# Tuning a helical minibinder against a shikimate dehydrogenase domain

The target is a protein from a Dehalococcoidia bacterium that contains the N-terminal substrate-binding domain of shikimate dehydrogenase.

Target sequence: MNSNIGVMGHPIGHTKSPVFQQAGLDALNIEETFEAWDVTPEALADKVATFRSDGFLAACVTLPHKQEVIPMVDELSDAAQQIGAVNWIFNKKANLSGITPMELVLYGFKRKSWV

Starting binder, 81 residues: DDDDDKRSLILNFLGVMSAAMELTDNAEDIREVREAFLALMSGDEEKVREILRELAGKNPGLASLIELLIEAHEEARKRSQ

Predicted complex (target, then binder):
């Protein structure tokens, strides 16, 4: 079962990310559930393929997958390329982008027109 | 549309918390960043500045994150007027 947002890694059992993220989503009255997914290296490609689904929004990538997901996304930001690691996979209409946390922060503000 | 606004808000928040968690393991400081984000989104500028002053002395990295967030939010506001 795949939520629209979450964090994946292996092992994943000690991440604090769901606690902090979910508290904020609740405070914002957003009915999404932030999940943690324990994804083995062997299952990684199949899991990433599910991120192209309608409704899927973003996944945080933690160890050991930050480098291995690079060829699995469609675009890699300059910052992620320079670091050599993907922190977040962002889905826009089945197009997967590997990005950094700051790029994710700025996305919402960029929706305002600059023209 | 309303779904795009909600998605953008979610992505914005996920990014802020992700960045904060890379800068500290201190749960109280992470919660302060969350409070600054919520205050900024609700227009409570006094609260945002109060949190910024508190963090500047004890975690400059988190203070810089909040300053960047304030700048990005203000630029978006200006463009919408």
């Amino acid at each position: 079962m795949n939520s629209n947002i979450g964090v994946m890694g292996h092992p994943i059992g000690h991440t604090k990310s769901p606690v902090f993220q979910q508290a904020g989503l609740d405070a914002l009255n957003i009915e999404e559930t932030f999940e943690a997914w324990d994804v083995t290296p062997e299952a990684l490609a199949d899991k990433v393929a599910t991120f192209r689904s309608d409704g899927f929004l973003a996944a945080c990538v933690t160890l050991p997958h930050k480098q291995e997901v690079i060829p699995m996304v469609d675009e890699l930001s300059d910052a992620a390329q320079q670091i050599g690691a993907v922190n977040w996979i962002f889905n826009k209409k089945a197009n997967l982008s590997g990005i950094t946390p700051m790029e994710l922060v700025l996305y919402g503000f960029k929706r305002k027109s600059w023209v | 549309d309303d779904d795009d606004d909600k998605r953008s808000l979610i992505l914005n928040f996920l990014g802020v918390m992700s960045a904060a968690m890379e800068l500290t393991d201190n749960a109280e400081d992470i919660r302060e960043v969350r409070e600054a984000f919520l205050a900024l989104m609700s227009g409570d500028e006094e609260k945002v500045r109060e949190i910024l002053r508190e963090l500047a002395g004890k975690n400059p990295g988190l203070a810089s994150l909040i300053e960047l967030l304030i700048e990005a939010h203000e630029e978006a506001r200006k463009r919408s007027q």

The site is largely nonpolar. It includes one target helix carrying F20, Q21, G24 and L28, another running from P101 to F109, and strand residues such as W88 and F90. The binder meets it with helices 1, 2 and 4.

All structures and binding outcomes here are computed, not measured. Each mutant is built on, and compared with, the current lead, initially the starting binder. Replacements always refer to the binder.

## 1. A19V/R79L

A19 in helix 1 grazes target P101 and M102, while R79 in helix 4 has no stable contact. What would you anticipate from A19V/R79L?

Prediction: Essentially no change in binding, so the lead stands. V19 packs against both target residues, but binder L65 loses target M102, possibly offsetting the gain. L79 stays unengaged.

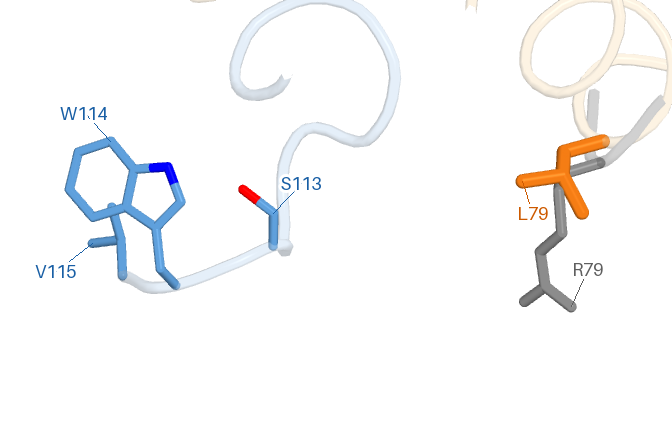
R79L beside target S113, W114 and V115, with the old side chain gray, the new one orange and target residues blue. Here and below, any dashes link polar atoms that lie close in one sampled model; only those that persist from model to model count as bonds in the text.

## 2. D5A

D5, early in helix 1, makes no lasting target contact. Suppose D5A were present: would binding be poorer?

Prediction: No, about as good as before, and the lead is kept. A5 only brushes target R111, suggesting that little depends on this side chain.

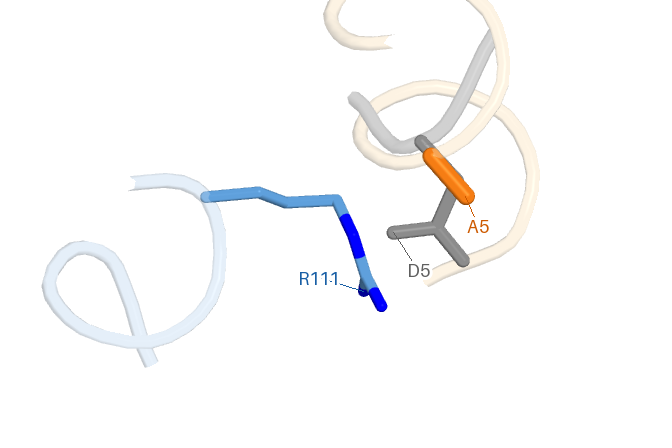
D5A with target R111.

## 3. F13Y

F13 in helix 1 rests on target Q21, G24 and L28. Should F13Y be prioritized?

Prediction: Yes, binding rises, and this becomes the current lead. Y13 still packs on target Q21 and G24 and hydrogen-bonds to the backbone of F20 and G24. Binder I10 also gains target L25. The hydroxyl probably helps by adding a polar anchor to a ring that already fits.

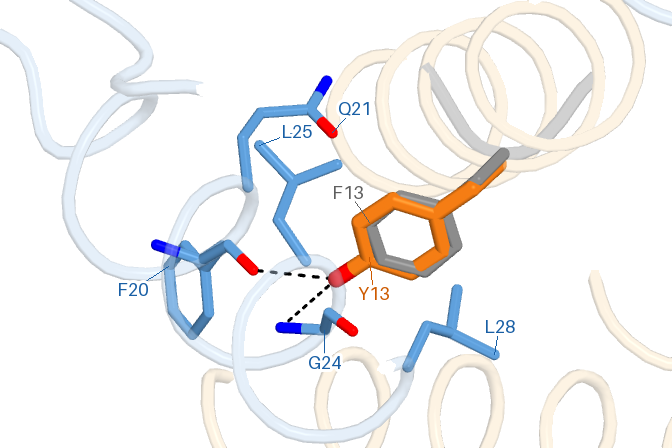
F13Y with target F20, Q21, G24, L25 and L28.

## 4. D4E

D4 in helix 1 has no consistent partner on the target. In which direction does D4E push binding?

Prediction: It stays put, as does the lead. E4 keeps the charge and, despite its longer reach, finds no partner either.

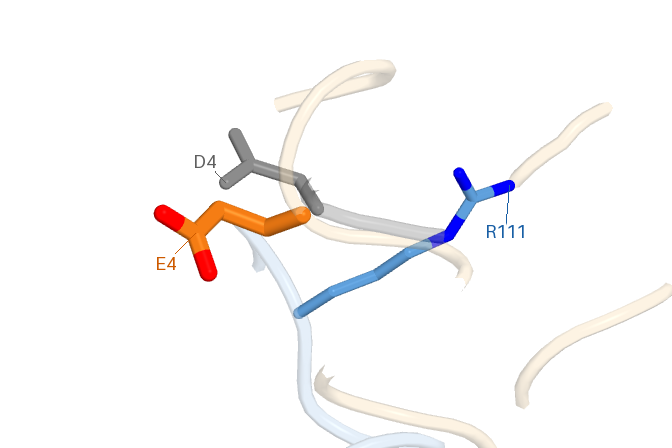
D4E with target R111.

## 5. L14F/A27S

L14 in helix 1 nestles among target I5, Q21, F34 and W88, and its backbone hydrogen-bonds to Q21. A27 in helix 2 touches target F20. Should you worry about L14F/A27S?

Prediction: Yes, binding worsens, and the mutant is dropped. F14 adds target L25 but loses the hydrogen bond, and S27 leaves F20. Despite some gains elsewhere, binder I10 loses target I5 and L25. The ring may crowd its neighbor, or serine may suit target F20 poorly.

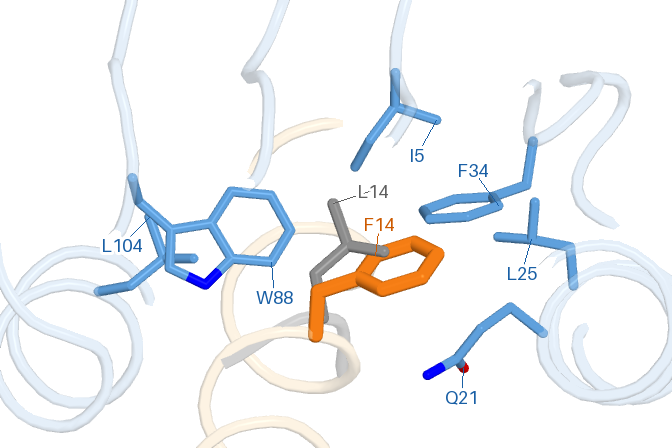
L14F with target I5, Q21, L25, F34, W88 and L104.

## 6. E22Q/L69V

E22 in helix 1 hydrogen-bonds to target N87, and L69 in helix 4 lies against target F109. How does E22Q/L69V affect the thermodynamic favorability of binding?

Prediction: It goes up, and both replacements enter the lead. Q22 trades the hydrogen bond for packing on target P101, while V69 keeps F109. A neutral amide may be easier to bury than a carboxylate, though either replacement could be responsible.

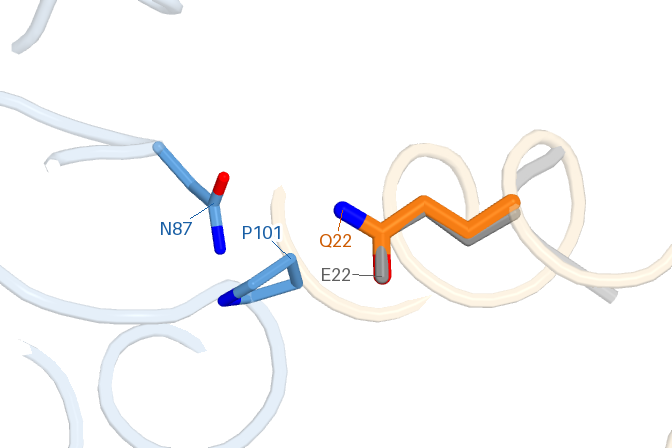
E22Q with target N87 and P101.

## 7. Y13T/L14F

Y13 covers target Q21, G24, L25 and L28 and bonds to the backbone of F20 and G24. L14 fills the pocket beside target W88. What outcome would you expect from Y13T/L14F?

Prediction: A decline, so neither is kept. T13 retains only target G24 and L28, probably being too short to cover the patch. F14 keeps its backbone bond this time, but again reaches target L25 while binder I10 loses target I5. Crowding is plausible, although L14F is never tested alone.

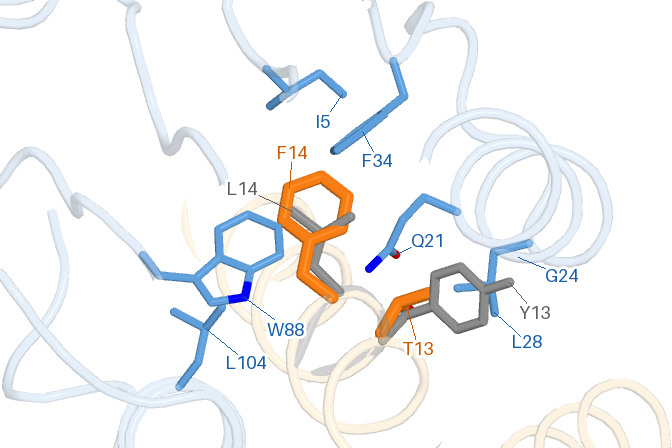
Y13T/L14F with target I5, Q21, G24, L28, F34, W88 and L104.

## 8. R79T

R79 now skims target F109 and K110. Would R79T make this a poorer binder?

Prediction: No, it binds about as well, and the lead remains. T79 merely grazes target K112, exchanging one marginal contact for another.

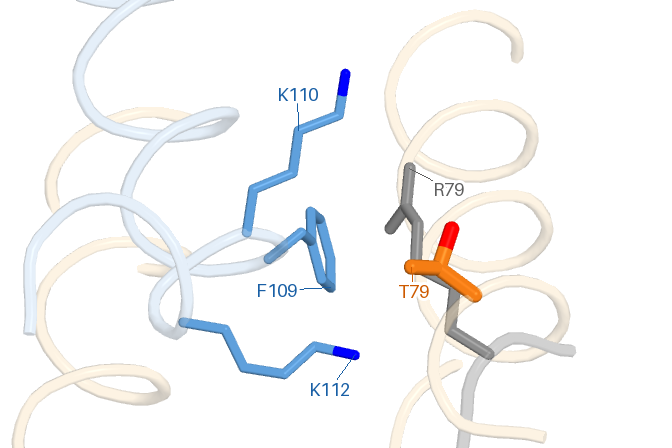
R79T with target F109, K110 and K112.

## 9. S8N/R34H

S8 in helix 1 sits against target G108, and R34 in helix 2 lies across target A23 and G24. Does S8N/R34H deserve priority?

Prediction: No, binding falls sharply, and the mutant is set aside. N8 still meets target G108, but H34 hardly reaches A23, G24 and A27, and binder Y13 loses target L25. Histidine may lack the reach of arginine's long chain, or asparagine may be too bulky against glycine.

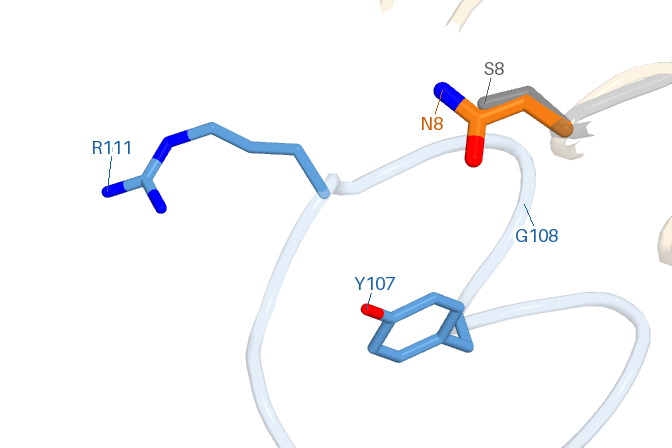
S8N with target Y107, G108 and R111.

## 10. N12A

N12 in helix 1 packs against target G108 and F109 and hydrogen-bonds to the F109 backbone. Which way does N12A move binding?

Prediction: Upward, giving a new lead. A12 keeps both packing contacts without the bond, and binder L11 gains target Y107. Alanine favors helices much more than asparagine does, which may outweigh the lost bond.

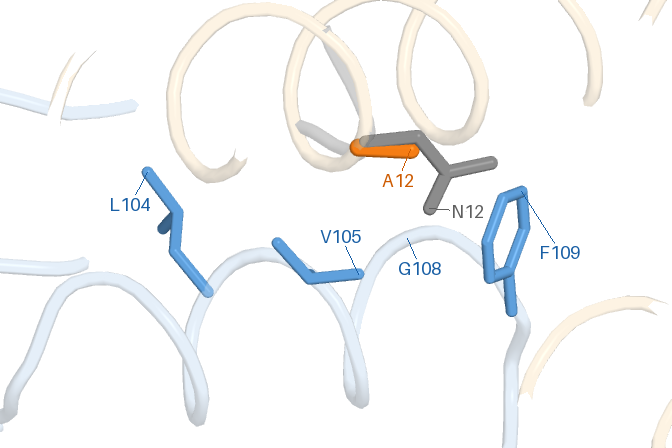
N12A with target L104, V105, G108 and F109.

## 11. A12Q/L68Y

A12 rests on target G108 and F109, while L68 in helix 4 scarcely touches target M102. Is A12Q/L68Y cause for concern?

Prediction: No, it seems to leave binding alone, and the lead holds. Q12, also comfortable in helices, keeps the packing and bonds to the target G108 backbone. Y68 packs on target M102 and L106. Losses elsewhere, including binder S8 against target G108, may cancel these gains.

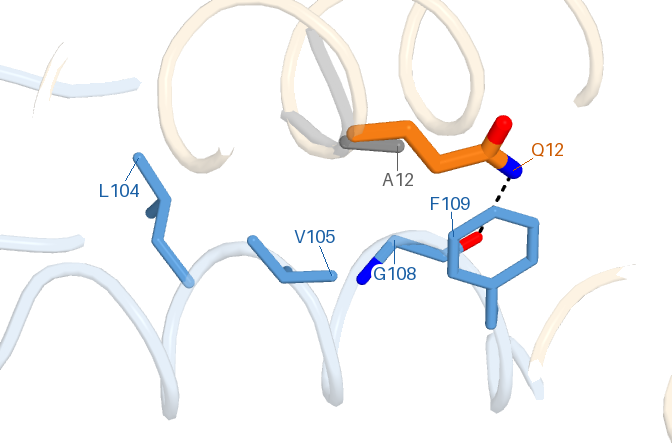
A12Q with target L104, V105, G108 and F109.

## 12. Y13L/A76G

Y13 bonds to the backbone of target F20 and G24 and packs on Q21, G24, L25 and L28. A76 in helix 4 touches target F109. What does Y13L/A76G do to the favorability of binding?

Prediction: It increases, and both replacements are carried forward. L13 keeps target G24, L25 and L28 with no hydrogen bonds, while G76 only grazes F109 and R111. Leucine may fit the nonpolar patch well enough to do without a hydroxyl, but contacts are mostly lost and do not explain the gain.

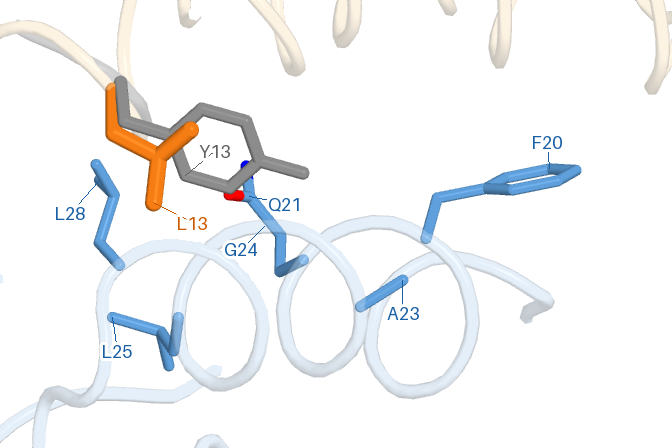
Y13L with target F20, Q21, A23, G24, L25 and L28.

## 13. S80N

S80, at the end of helix 4, has no settled contact. What do you anticipate from S80N?

Prediction: Essentially the same binding, so the lead is retained. N80 bonds to the target F109 backbone and, through its own backbone, to K112. Binder R79 loses its bond to target R111, and nearby salt bridges switch partners, suggesting interchangeable contacts at this edge.

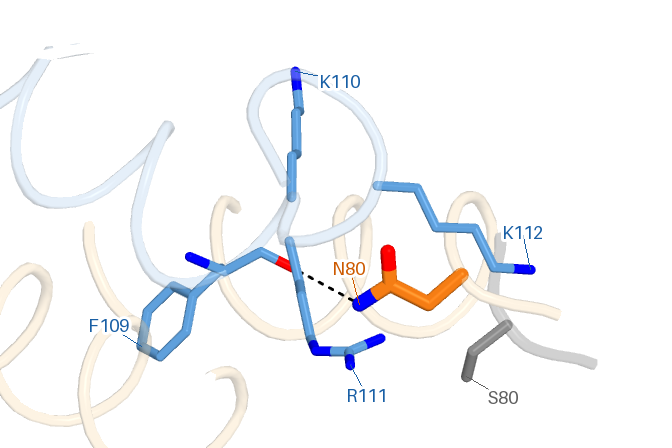
S80N with target F109, K110, R111 and K112.

## 14. D4F/L9T

In helix 1, D4 now touches target V115, and L9 packs on target L28 and I30. Suppose both change, as D4F/L9T: does binding suffer?

Prediction: No, it is about level, and the lead stays. F4 spreads over target K110, W114 and V115, while T9 nearly loses both partners. The effects may cancel, or both may be small.

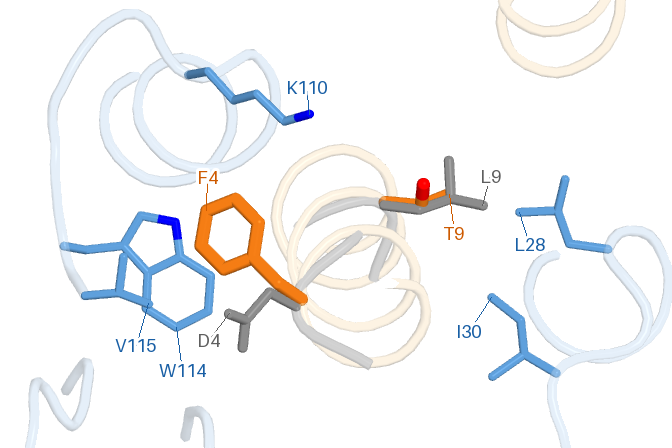
D4F/L9T with target L28, I30, K110, W114 and V115.

## 15. A19G/E71D

A19 brushes target P101, and E71 in helix 4 brushes target R111. Should you prioritize A19G/E71D?

Prediction: There is no particular reason to, as binding is unchanged, and neither is adopted. Both contacts remain faint. Target V105 loses binder V16 but gains binder V69, perhaps an even trade.

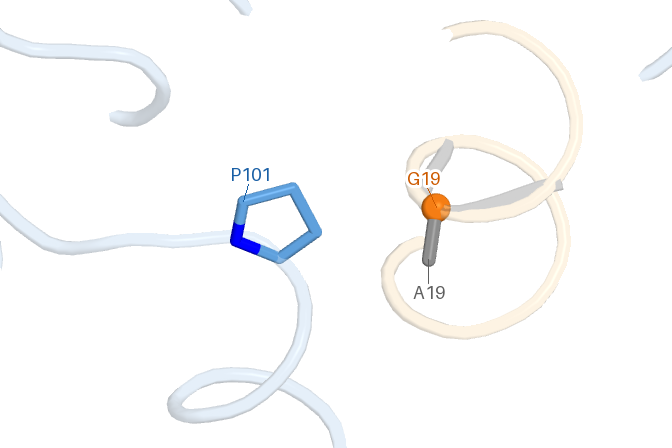
A19G with target P101.

## 16. D5N/V16T

In helix 1, D5 now forms a salt bridge with target K110, and V16 packs on target V105. In which direction does D5N/V16T push binding?

Prediction: Neither way, so the lead is unchanged. Both contacts fade, while binder L11 picks up target Y107. Neither the charge pair nor the valine appears essential.

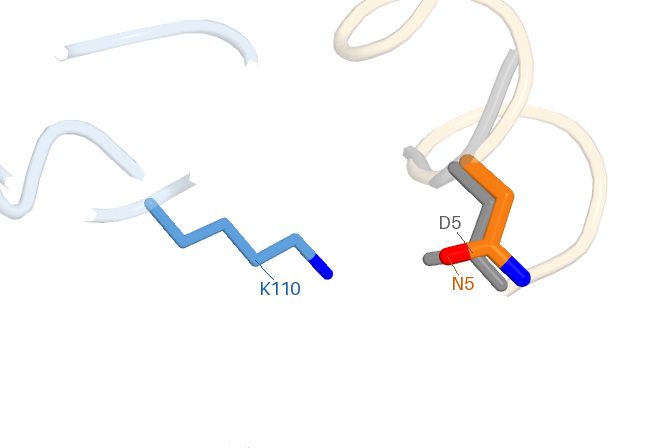
D5N with target K110.

## What this target wants

The best design is mutant 12, carrying N12A/F13L/E22Q/L69V/A76G relative to the start. It is predicted to bind far better than the starting binder, with a confidently modeled interface.

Final binder: DDDDDKRSLILALLGVMSAAMQLTDNAEDIREVREAFLALMSGDEEKVREILRELAGKNPGLASLIELVIEAHEEGRKRSQ

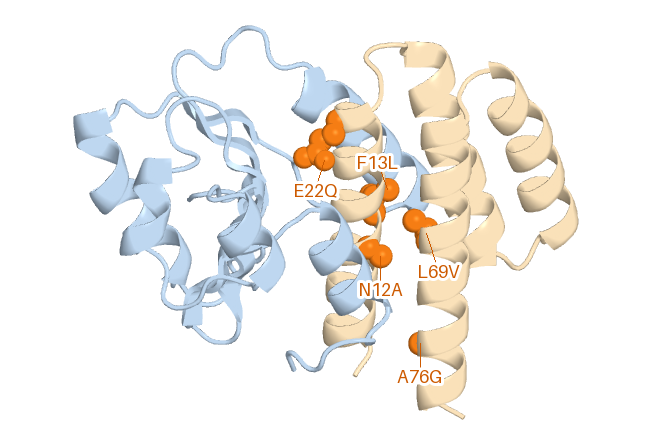
The final complex, with the target pale blue, the binder pale orange and side chains that differ from the start as orange spheres.

The predictions favor a nonpolar face on binder helix 1. I10, L11 and L14 cover target I5, F34, L57, W88 and F90, with hydrogen bonds from binder S18 to target W88 and from the binder L14 backbone to target Q21. Position 13 suits a sizeable, mostly nonpolar side chain over target G24 and L28: tyrosine beats phenylalanine, and leucine does better still when paired with G76. Position 12 favors helix-friendly alanine over asparagine. Neutral Q22 and compact V69 are favored as a pair.

Around this core, binder M21, A27 and I30 enclose target F20, while binder F37, M41, V69 and H73 surround target F109. Binder R34 spans target A23 and G24.

The predictions argue against L14F with either A27S or Y13T, and most strongly against S8N/R34H, so binder S8, L14, A27 and R34 are safest retained. Extra contacts from binder positions 4, 5, 19, 68, 79 and 80 bring no predicted benefit in the mutants tried.